This site asks a binder to handle several kinds of chemistry at once: nonpolar side chains and exposed backbone at the start of a helix, a strand edge bordered by asparagines, and positively charged arginines in the loops. The target is a peptidase S24/S26A/S26B/S26C domain-containing protein from Cystobacterineae, possibly just one domain of it, and the binder is a 73-residue minibinder. Nothing here has been assayed, and every structure and every effect on binding is a model's prediction.

Target sequence: MGWMTDALQALTQGKDITVRPRGGSMRGVIEDNQPVTLAPVSPLEVRAGDVVFVRWKGGALLHLVKDATPERVLIGNALGRINGWARRSDVLGRVARIHPRTSGP

Starting binder: SVREQARRFLKNILDPDIDYRSKDLYIDEIEEDGEIYYTVKAYDPKKKRIIATFEMELDGGRYFLTDAYLEYR

Here is the predicted structure of the unmutated complex.
Amino acid sequence: MGWMTDALQALTQGKDITVRPRGGSMRGVIEDNQPVTLAPVSPLEVRAGDVVFVRWKGGALLHLVKDATPERVLIGNALGRINGWARRSDVLGRVARIHPRTSGP
Amino acid sequence: SVREQARRFLKNILDPDIDYRSKDLYIDEIEEDGEIYYTVKAYDPKKKRIIATFEMELDGGRYFLTDAYLEYR
Repeated sequence: MGWMTDALQALTQGKDITVRPRGGSMRGVIEDNQPVTLAPVSPLEVRAGDVVFVRWKGGALLHLVKDATPERVLIGNALGRINGWARRSDVLGRVARIHPRTSGP
Repeated sequence: SVREQARRFLKNILDPDIDYRSKDLYIDEIEEDGEIYYTVKAYDPKKKRIIATFEMELDGGRYFLTDAYLEYR
């Protein structure tokens, strides 16, 4: 079972979860397979600079909030590319802690 | 199917009213550490270029769109 399914389950239950996301789109902020703790977040508390786990266009992304309005957040990666706007209500959680890469397997 | 799900994500990314042709989607399957994900490039035959690139992952029996970009503005 993959980290996205686990995160979806935990966050929708109001629980924190530590996962190891894959990929290079967040390089410089979160490295491939680096452990991060995701925590539930009130939609109103999300702000630019947060890394969020967010439903967007039928999918789920773990990316940066680049800008925000009262209703929406602009989602993009750490390499300077923009995905687009997502509703604040679709933010499932945010990164509360980024752990050192040497914390294991 | 993978191709059918990719077409659905493409409609969400670009335009839900356009019937994107299956043959204009280039899909690569990648397996790493027991996980399967797909990179998808959508070709526009009128513009003769890739207009969108996205990734989707099979996770827990479901496809998740995990990244997407318009390659053309």

In the starting design, the binder's third strand meets the target's N-terminal helix around Met4. Its fourth strand runs past target Trp56, Ala60 and Asn83, while acidic loop residues pair with target Arg22 and Arg81. Each trial makes replacements in the working design, the best binder so far, and is judged against it.

Asp67→Lys likely makes the binder looser than the working design. Asp67, on the fourth strand, hydrogen bonds to target Asn83, and with lysine the model finds no reliable placement for the binder. A long, positive side chain probably cannot stand in for a short hydrogen-bond acceptor here.

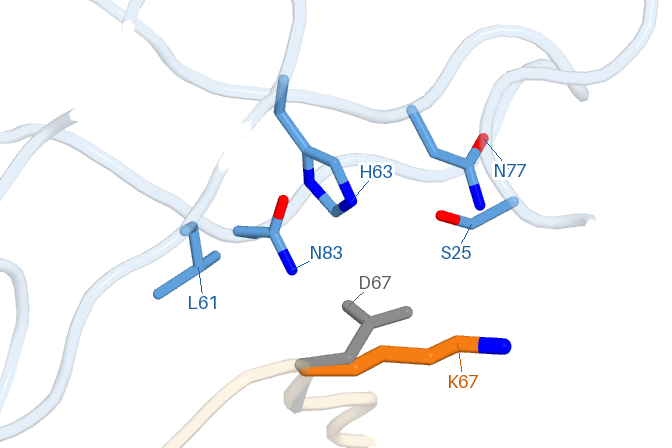
Asp67→Lys, with the variant laid onto the earlier pose, shows the old side chain in gray, the new in orange, and target residues including His63, Asn77 and Asn83 in blue. These views use one predicted model apiece and draw its polar contacts as dashes; the text follows the consensus of the predictions, so the two can differ.

In the Asp59→Phe variant, predicted recognition of the target is poorer than in the working design. Asp59, on the third strand, hydrogen bonds to the backbone of target Trp3, Met4 and Thr5, an arrangement that resembles a helix cap. A phenyl ring cannot make those bonds, which may be why the pose becomes uncertain.

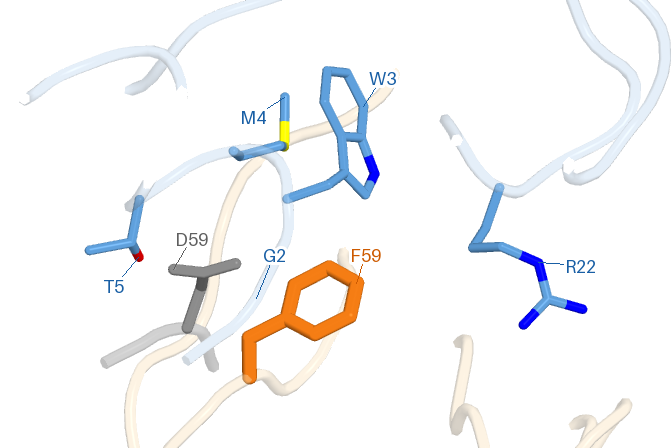
Asp59→Phe is shown with target Gly2, Trp3, Met4, Thr5 and Arg22.

The next trial makes the replacement Ser22→Lys, and the predicted outcome for binding is a large improvement. Neither side chain at this binder loop position keeps steady contact with the target. Elsewhere, binder Tyr69 gains packing against target Asn83, but the contacts do not explain so large an effect. Lys22 enters the working design.

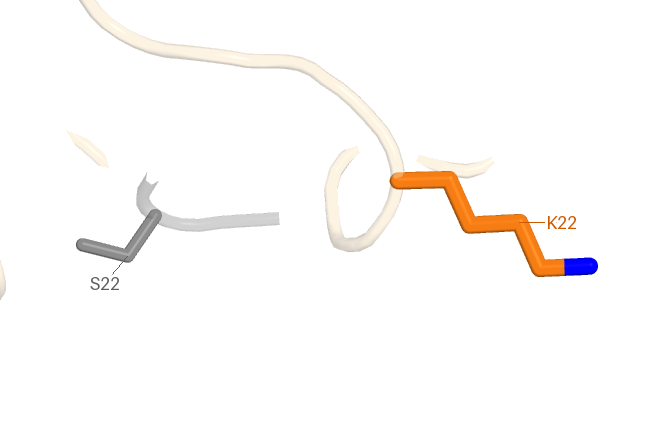
Ser22→Lys is shown with the old binder laid onto the new pose and no target residue near enough to draw.

Adding Glu57→Ile/Ala68→Ser is expected to make binding much weaker. Binder Glu57, on the third strand, lies against target Met4, while Ala68, on the fourth, touches target Trp56 and bonds through its backbone to Asn83. The variant has no dependable pose. Isoleucine's branching or a hydroxyl beside the tryptophan could be responsible, but the trial cannot separate them.

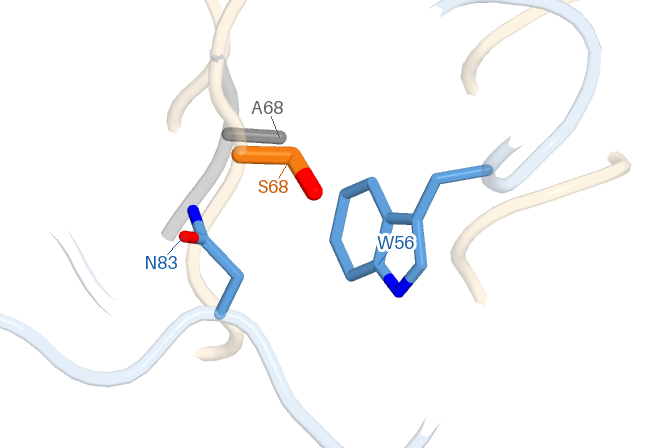
Ala68→Ser is shown with target Trp56 and Asn83.

Thr66→Ile likely makes the binder much looser than the working design. Both side chains at this fourth-strand position rest against target Met4, so the contacts leave the decline unexplained. Extra nonpolar bulk beside the methionine is not automatically helpful.

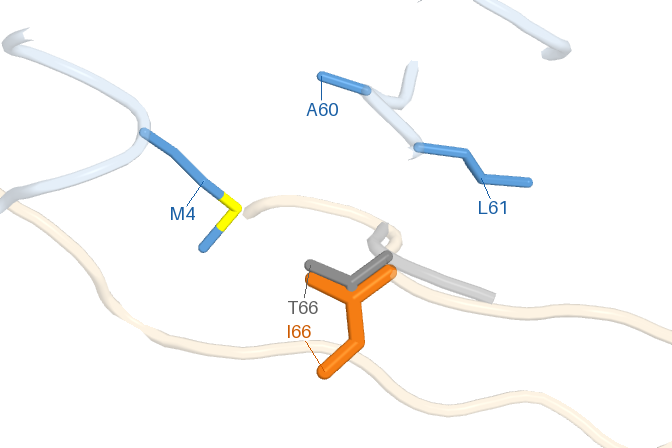
Thr66→Ile is shown with target Met4, Ala60 and Leu61.

In the Glu57→Leu/Glu71→Asp variant, modelled recognition of the target is improved. Binder Leu57 reaches target Trp3 as well as Met4, and Asp71, in the loop after the fourth strand, keeps the salt bridge to target Arg81. Binder Thr66 loses its contact with Met4, and the Asp59 backbone loses a bond to target Thr5. Leucine plausibly suits this nonpolar patch better than a carboxylate does, though the gain belongs to the pair. Both replacements are carried forward.

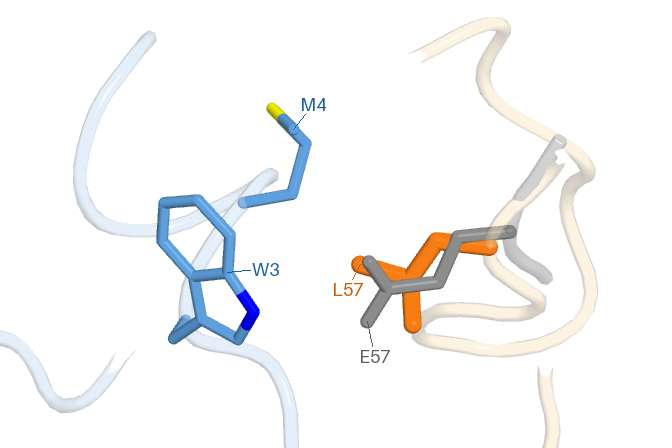
Glu57→Leu is shown with target Trp3 and Met4.

The binder next receives Ile13→Thr/Leu57→Asn, and the predicted outcome is a steep decline. Ile13, in the first helix, had rested on target Lys57, and binder Leu57 on target Trp3 and Met4. The model can no longer place the binder with confidence. Both replacements trade hydrocarbon for polar groups, so either could be at fault.

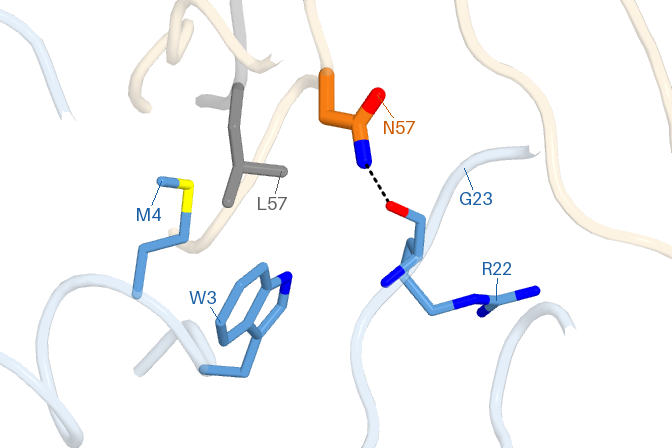
Leu57→Asn is shown with target Trp3, Met4, Arg22 and Gly23.

Adding Tyr69→Asp is predicted to weaken binding greatly. The fourth-strand tyrosine hydrogen bonds to target Asn77 and lies across Arg81, Ile82 and Asn83. Aspartate keeps only Arg81, now with a salt bridge. Among other shifts, binder Asp67 picks up Asn77, and binder Glu35 loses its salt bridge to target Arg22. The new charge pair apparently cannot replace the ring's broad coverage.

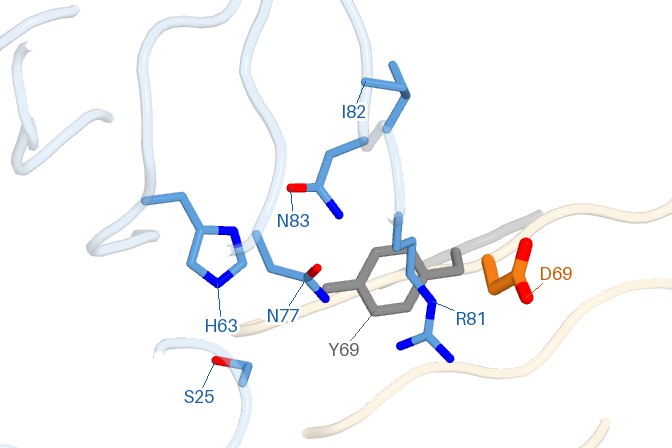
Tyr69→Asp is shown with target residues including Asn77, Arg81, Ile82 and Asn83.

Leu65→Asn likely makes the binder far looser. Leu65, on the fourth strand, packs against target Gly59 and pairs backbone to backbone with Ala60. Asparagine could make the same backbone bond in principle, yet no convincing pose emerges. Leucine's shape and nonpolar surface may help hold the strands together.

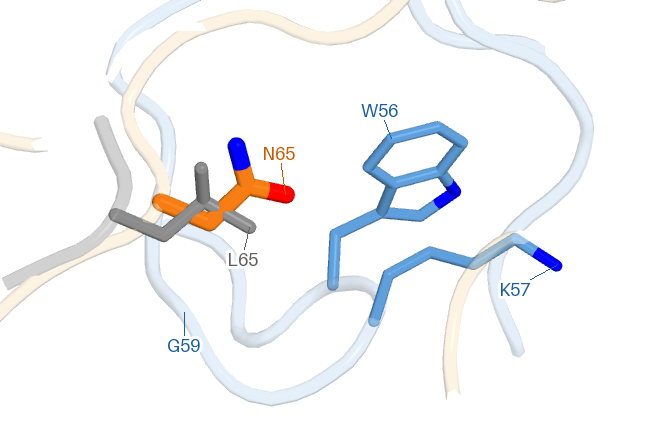
Leu65→Asn is shown with target Trp56, Lys57 and Gly59.

In the Asp59→Met/Leu65→Trp variant, predicted recognition is much poorer, and the binder's position is unresolved. Methionine removes the carboxylate that meets the target's helix, while tryptophan brings a large ring to the strand pairing at target Ala60. Lost hydrogen bonds and crowding are both plausible causes.

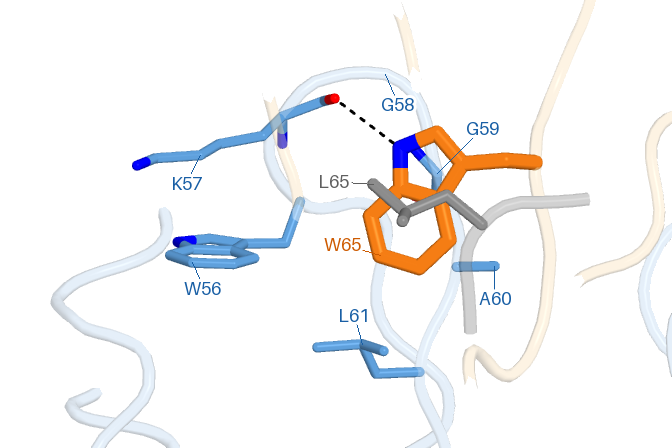
Leu65→Trp is shown with the target stretch from Trp56 to Leu61.

Another trial introduces Glu32→Thr/Asp67→Glu, and the computed outcome for binding is a decline. Binder Glu32, on the first strand, forms a salt bridge with target Arg22, although it also sits near the like charge of target Asp32. Threonine merely touches Arg22, and binder Glu35 loses its bridge to that arginine too. Glu67 bonds to target Ser25 and Asn77 as well as Asn83, but binder Leu65 and Tyr69 lose contact with target Gly59 and Ile82, respectively. The added hydrogen bonds seem not to offset these losses.

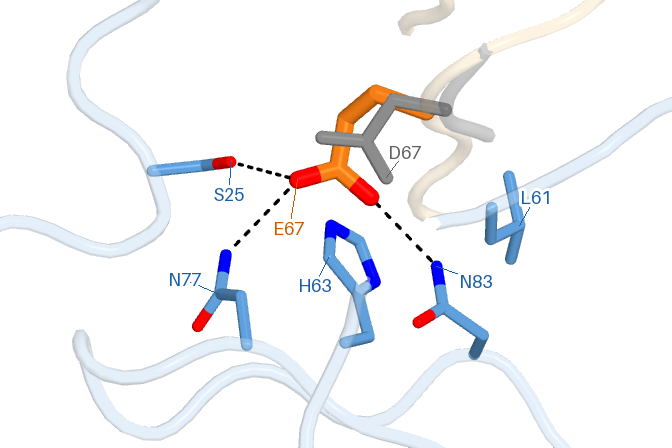
Asp67→Glu is shown with target Ser25, Leu61, His63, Asn77 and Asn83.

Adding Asn12→Glu/Asp67→Glu is expected to make binding far weaker. Position 12, in the binder's first helix, only grazes target Lys57 with either side chain, and no salt bridge forms. Glu67 now bonds to target His63 and Asn83, while binder Tyr69 slips off target Ile82 and Asn83, and Leu65 shifts from target Gly59 to Trp56. Both Glu67 variants disturb the same neighbors, hinting that the longer side chain displaces the strand, though neither tests it alone.

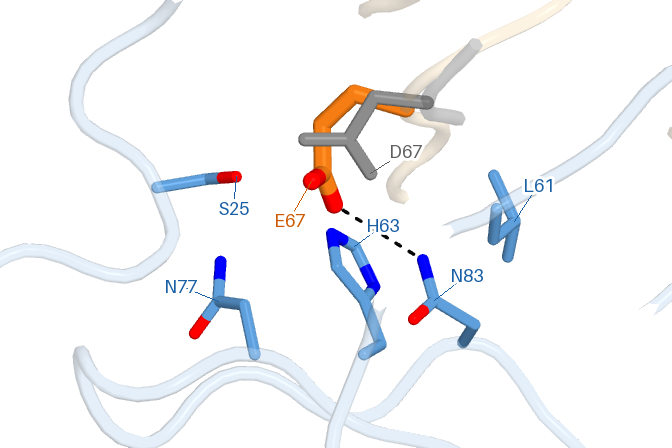
Asp67→Glu is shown among target residues including His63 and Asn83.

Glu32→Tyr/Asp59→Met likely makes the binder much looser. The pair removes both the carboxylate that bridges to target Arg22 and the one that caps the target's helix, and the model settles on no trustworthy pose. How the loss divides between them is unknown.

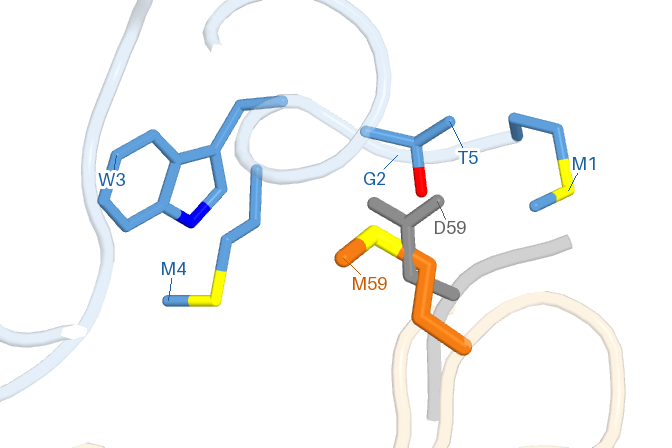
Asp59→Met is shown with the target's first residues, Met1 to Thr5.

In the Asp59→Leu variant, modelled recognition is far poorer. Leucine is close to aspartate in size and branching but cannot accept hydrogen bonds from the backbone of target Trp3 and Met4 or from Thr5, and the pose is again uncertain. Together with the phenylalanine result, this suggests that the position depends on polar bonding, despite its nonpolar surroundings.

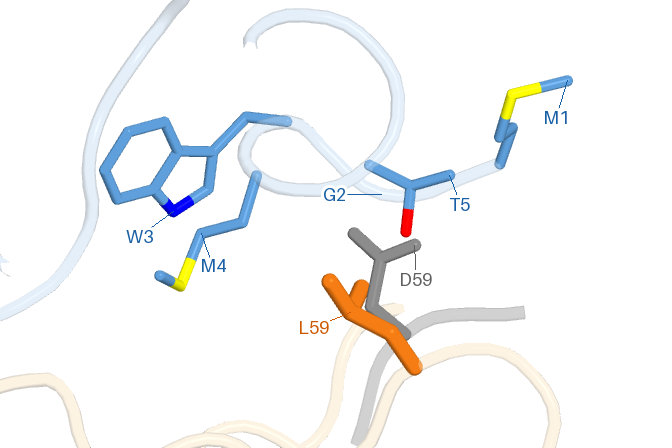
Asp59→Leu is shown with target Met1, Gly2, Trp3, Met4 and Thr5.

The replacement Tyr37→Arg comes next, and the predicted outcome for binding is an improvement. The second-strand tyrosine only brushes target Arg22, whereas arginine packs against it despite the like charge. Binder Glu35 gives up its salt bridge to Arg22. Arginines can stack their flat guanidinium groups, and nearby binder carboxylates may soften the repulsion, but that explanation is tentative. Arg37 joins the working design.

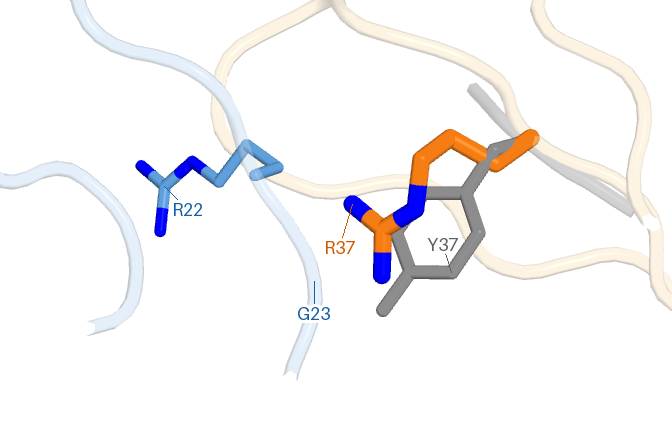
Tyr37→Arg is shown with target Arg22 and Gly23.

Adding Phe64→Val is predicted to make binding much weaker. The fourth-strand phenylalanine covers target Met4 and Leu8, while valine scarcely reaches Met4. Binder Thr66 regains contact with Met4, but binder Leu57 loses target Trp3 and Ala68 loses target Trp56. The large ring appears to seat the surrounding interface as well as making its own contacts.

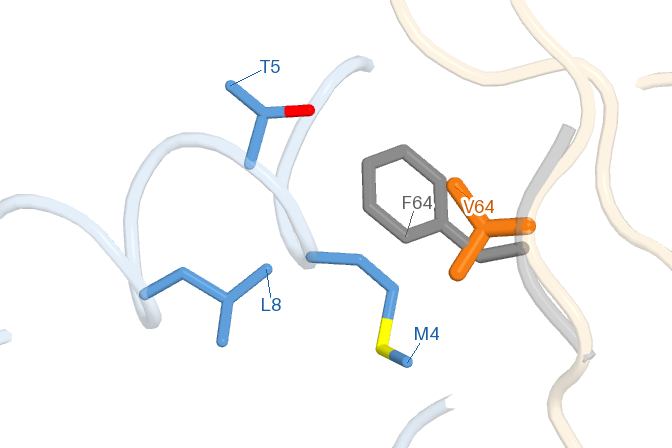
Phe64→Val is shown with target Met4, Thr5 and Leu8.

Leu57→Met likely makes the binder far looser. Methionine keeps target Met4 but loses Trp3, and binder Glu35 no longer touches target Arg22. Nonpolar character alone seems insufficient here, and leucine's particular shape may be what lets it span both helix residues.

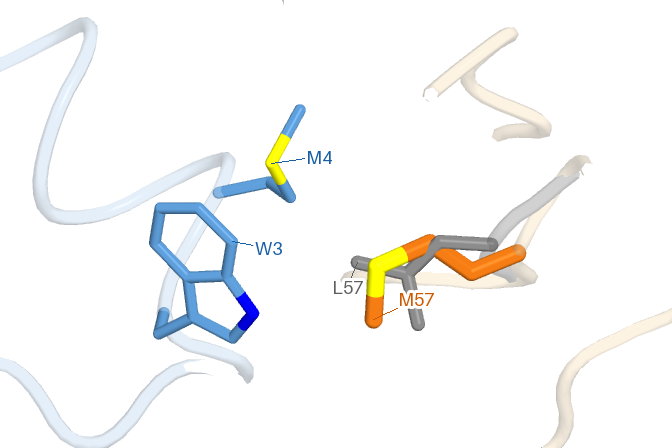
Leu57→Met is shown with target Trp3 and Met4.

In the Asp67→Gln variant, predicted recognition is much poorer. Glutamine could in principle replace aspartate's hydrogen bond to target Asn83, but the binder has no well-defined placement. It is longer and uncharged, and since the glutamate variants retain the charge and also fare worse, length may matter as well.

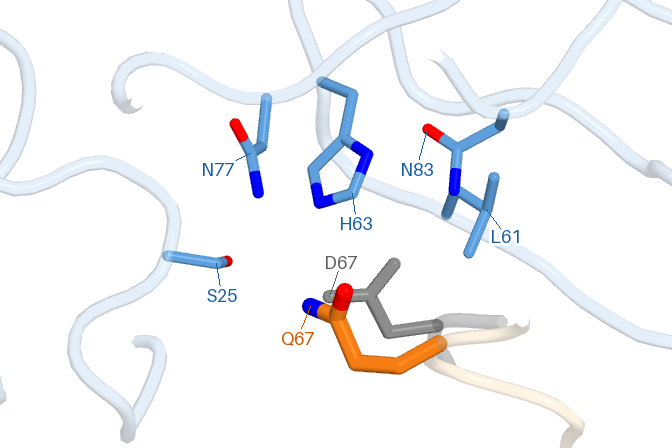
Asp67→Gln is shown with target Ser25, Leu61, His63, Asn77 and Asn83.

The best design overall carries Ser22→Lys/Tyr37→Arg/Glu57→Leu/Glu71→Asp. Its interface is modelled with confidence, and it is predicted to bind far better than the starting design.

Final binder: SVREQARRFLKNILDPDIDYRKKDLYIDEIEEDGEIRYTVKAYDPKKKRIIATFEMLLDGGRYFLTDAYLDYR

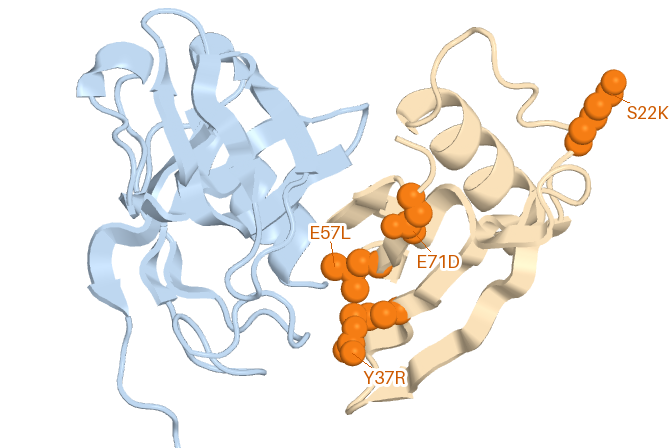
The whole final complex shows the target in pale blue, the binder in pale orange, and side chains that differ from the start as orange spheres.

At the target's N-terminal helix, the predictions favor a polar cap flanked by well-fitted nonpolar groups: binder Asp59 against the exposed backbone, Leu57 across target Trp3 and Met4, and the large ring of Phe64 over Met4 and Leu8. They disfavor hydrophobic residues at binder position 59, methionine at 57, valine at 64 and isoleucine at 66.

Along the binder's fourth strand, they favor Leu65 at the backbone pairing with target Ala60, the short, acidic Asp67 at target Asn83, and the aromatic Tyr69 over target Arg81, Ile82 and Asn83. Ala68 fits against target Trp56, though it is never varied alone. Longer side chains at 67, asparagine at 65 and aspartate at 69 are best avoided.

Around the edges, the favored design pairs binder Glu32 and Asp33 with target Arg22, and Asp71 with target Arg81. It also has Arg37 against Arg22 and Lys22 away from the interface, neither of which simple charge pairing would suggest. Across this site, the predictions favor preserving the helix cap and close packing over gaining an extra salt bridge or hydrogen bond at their expense.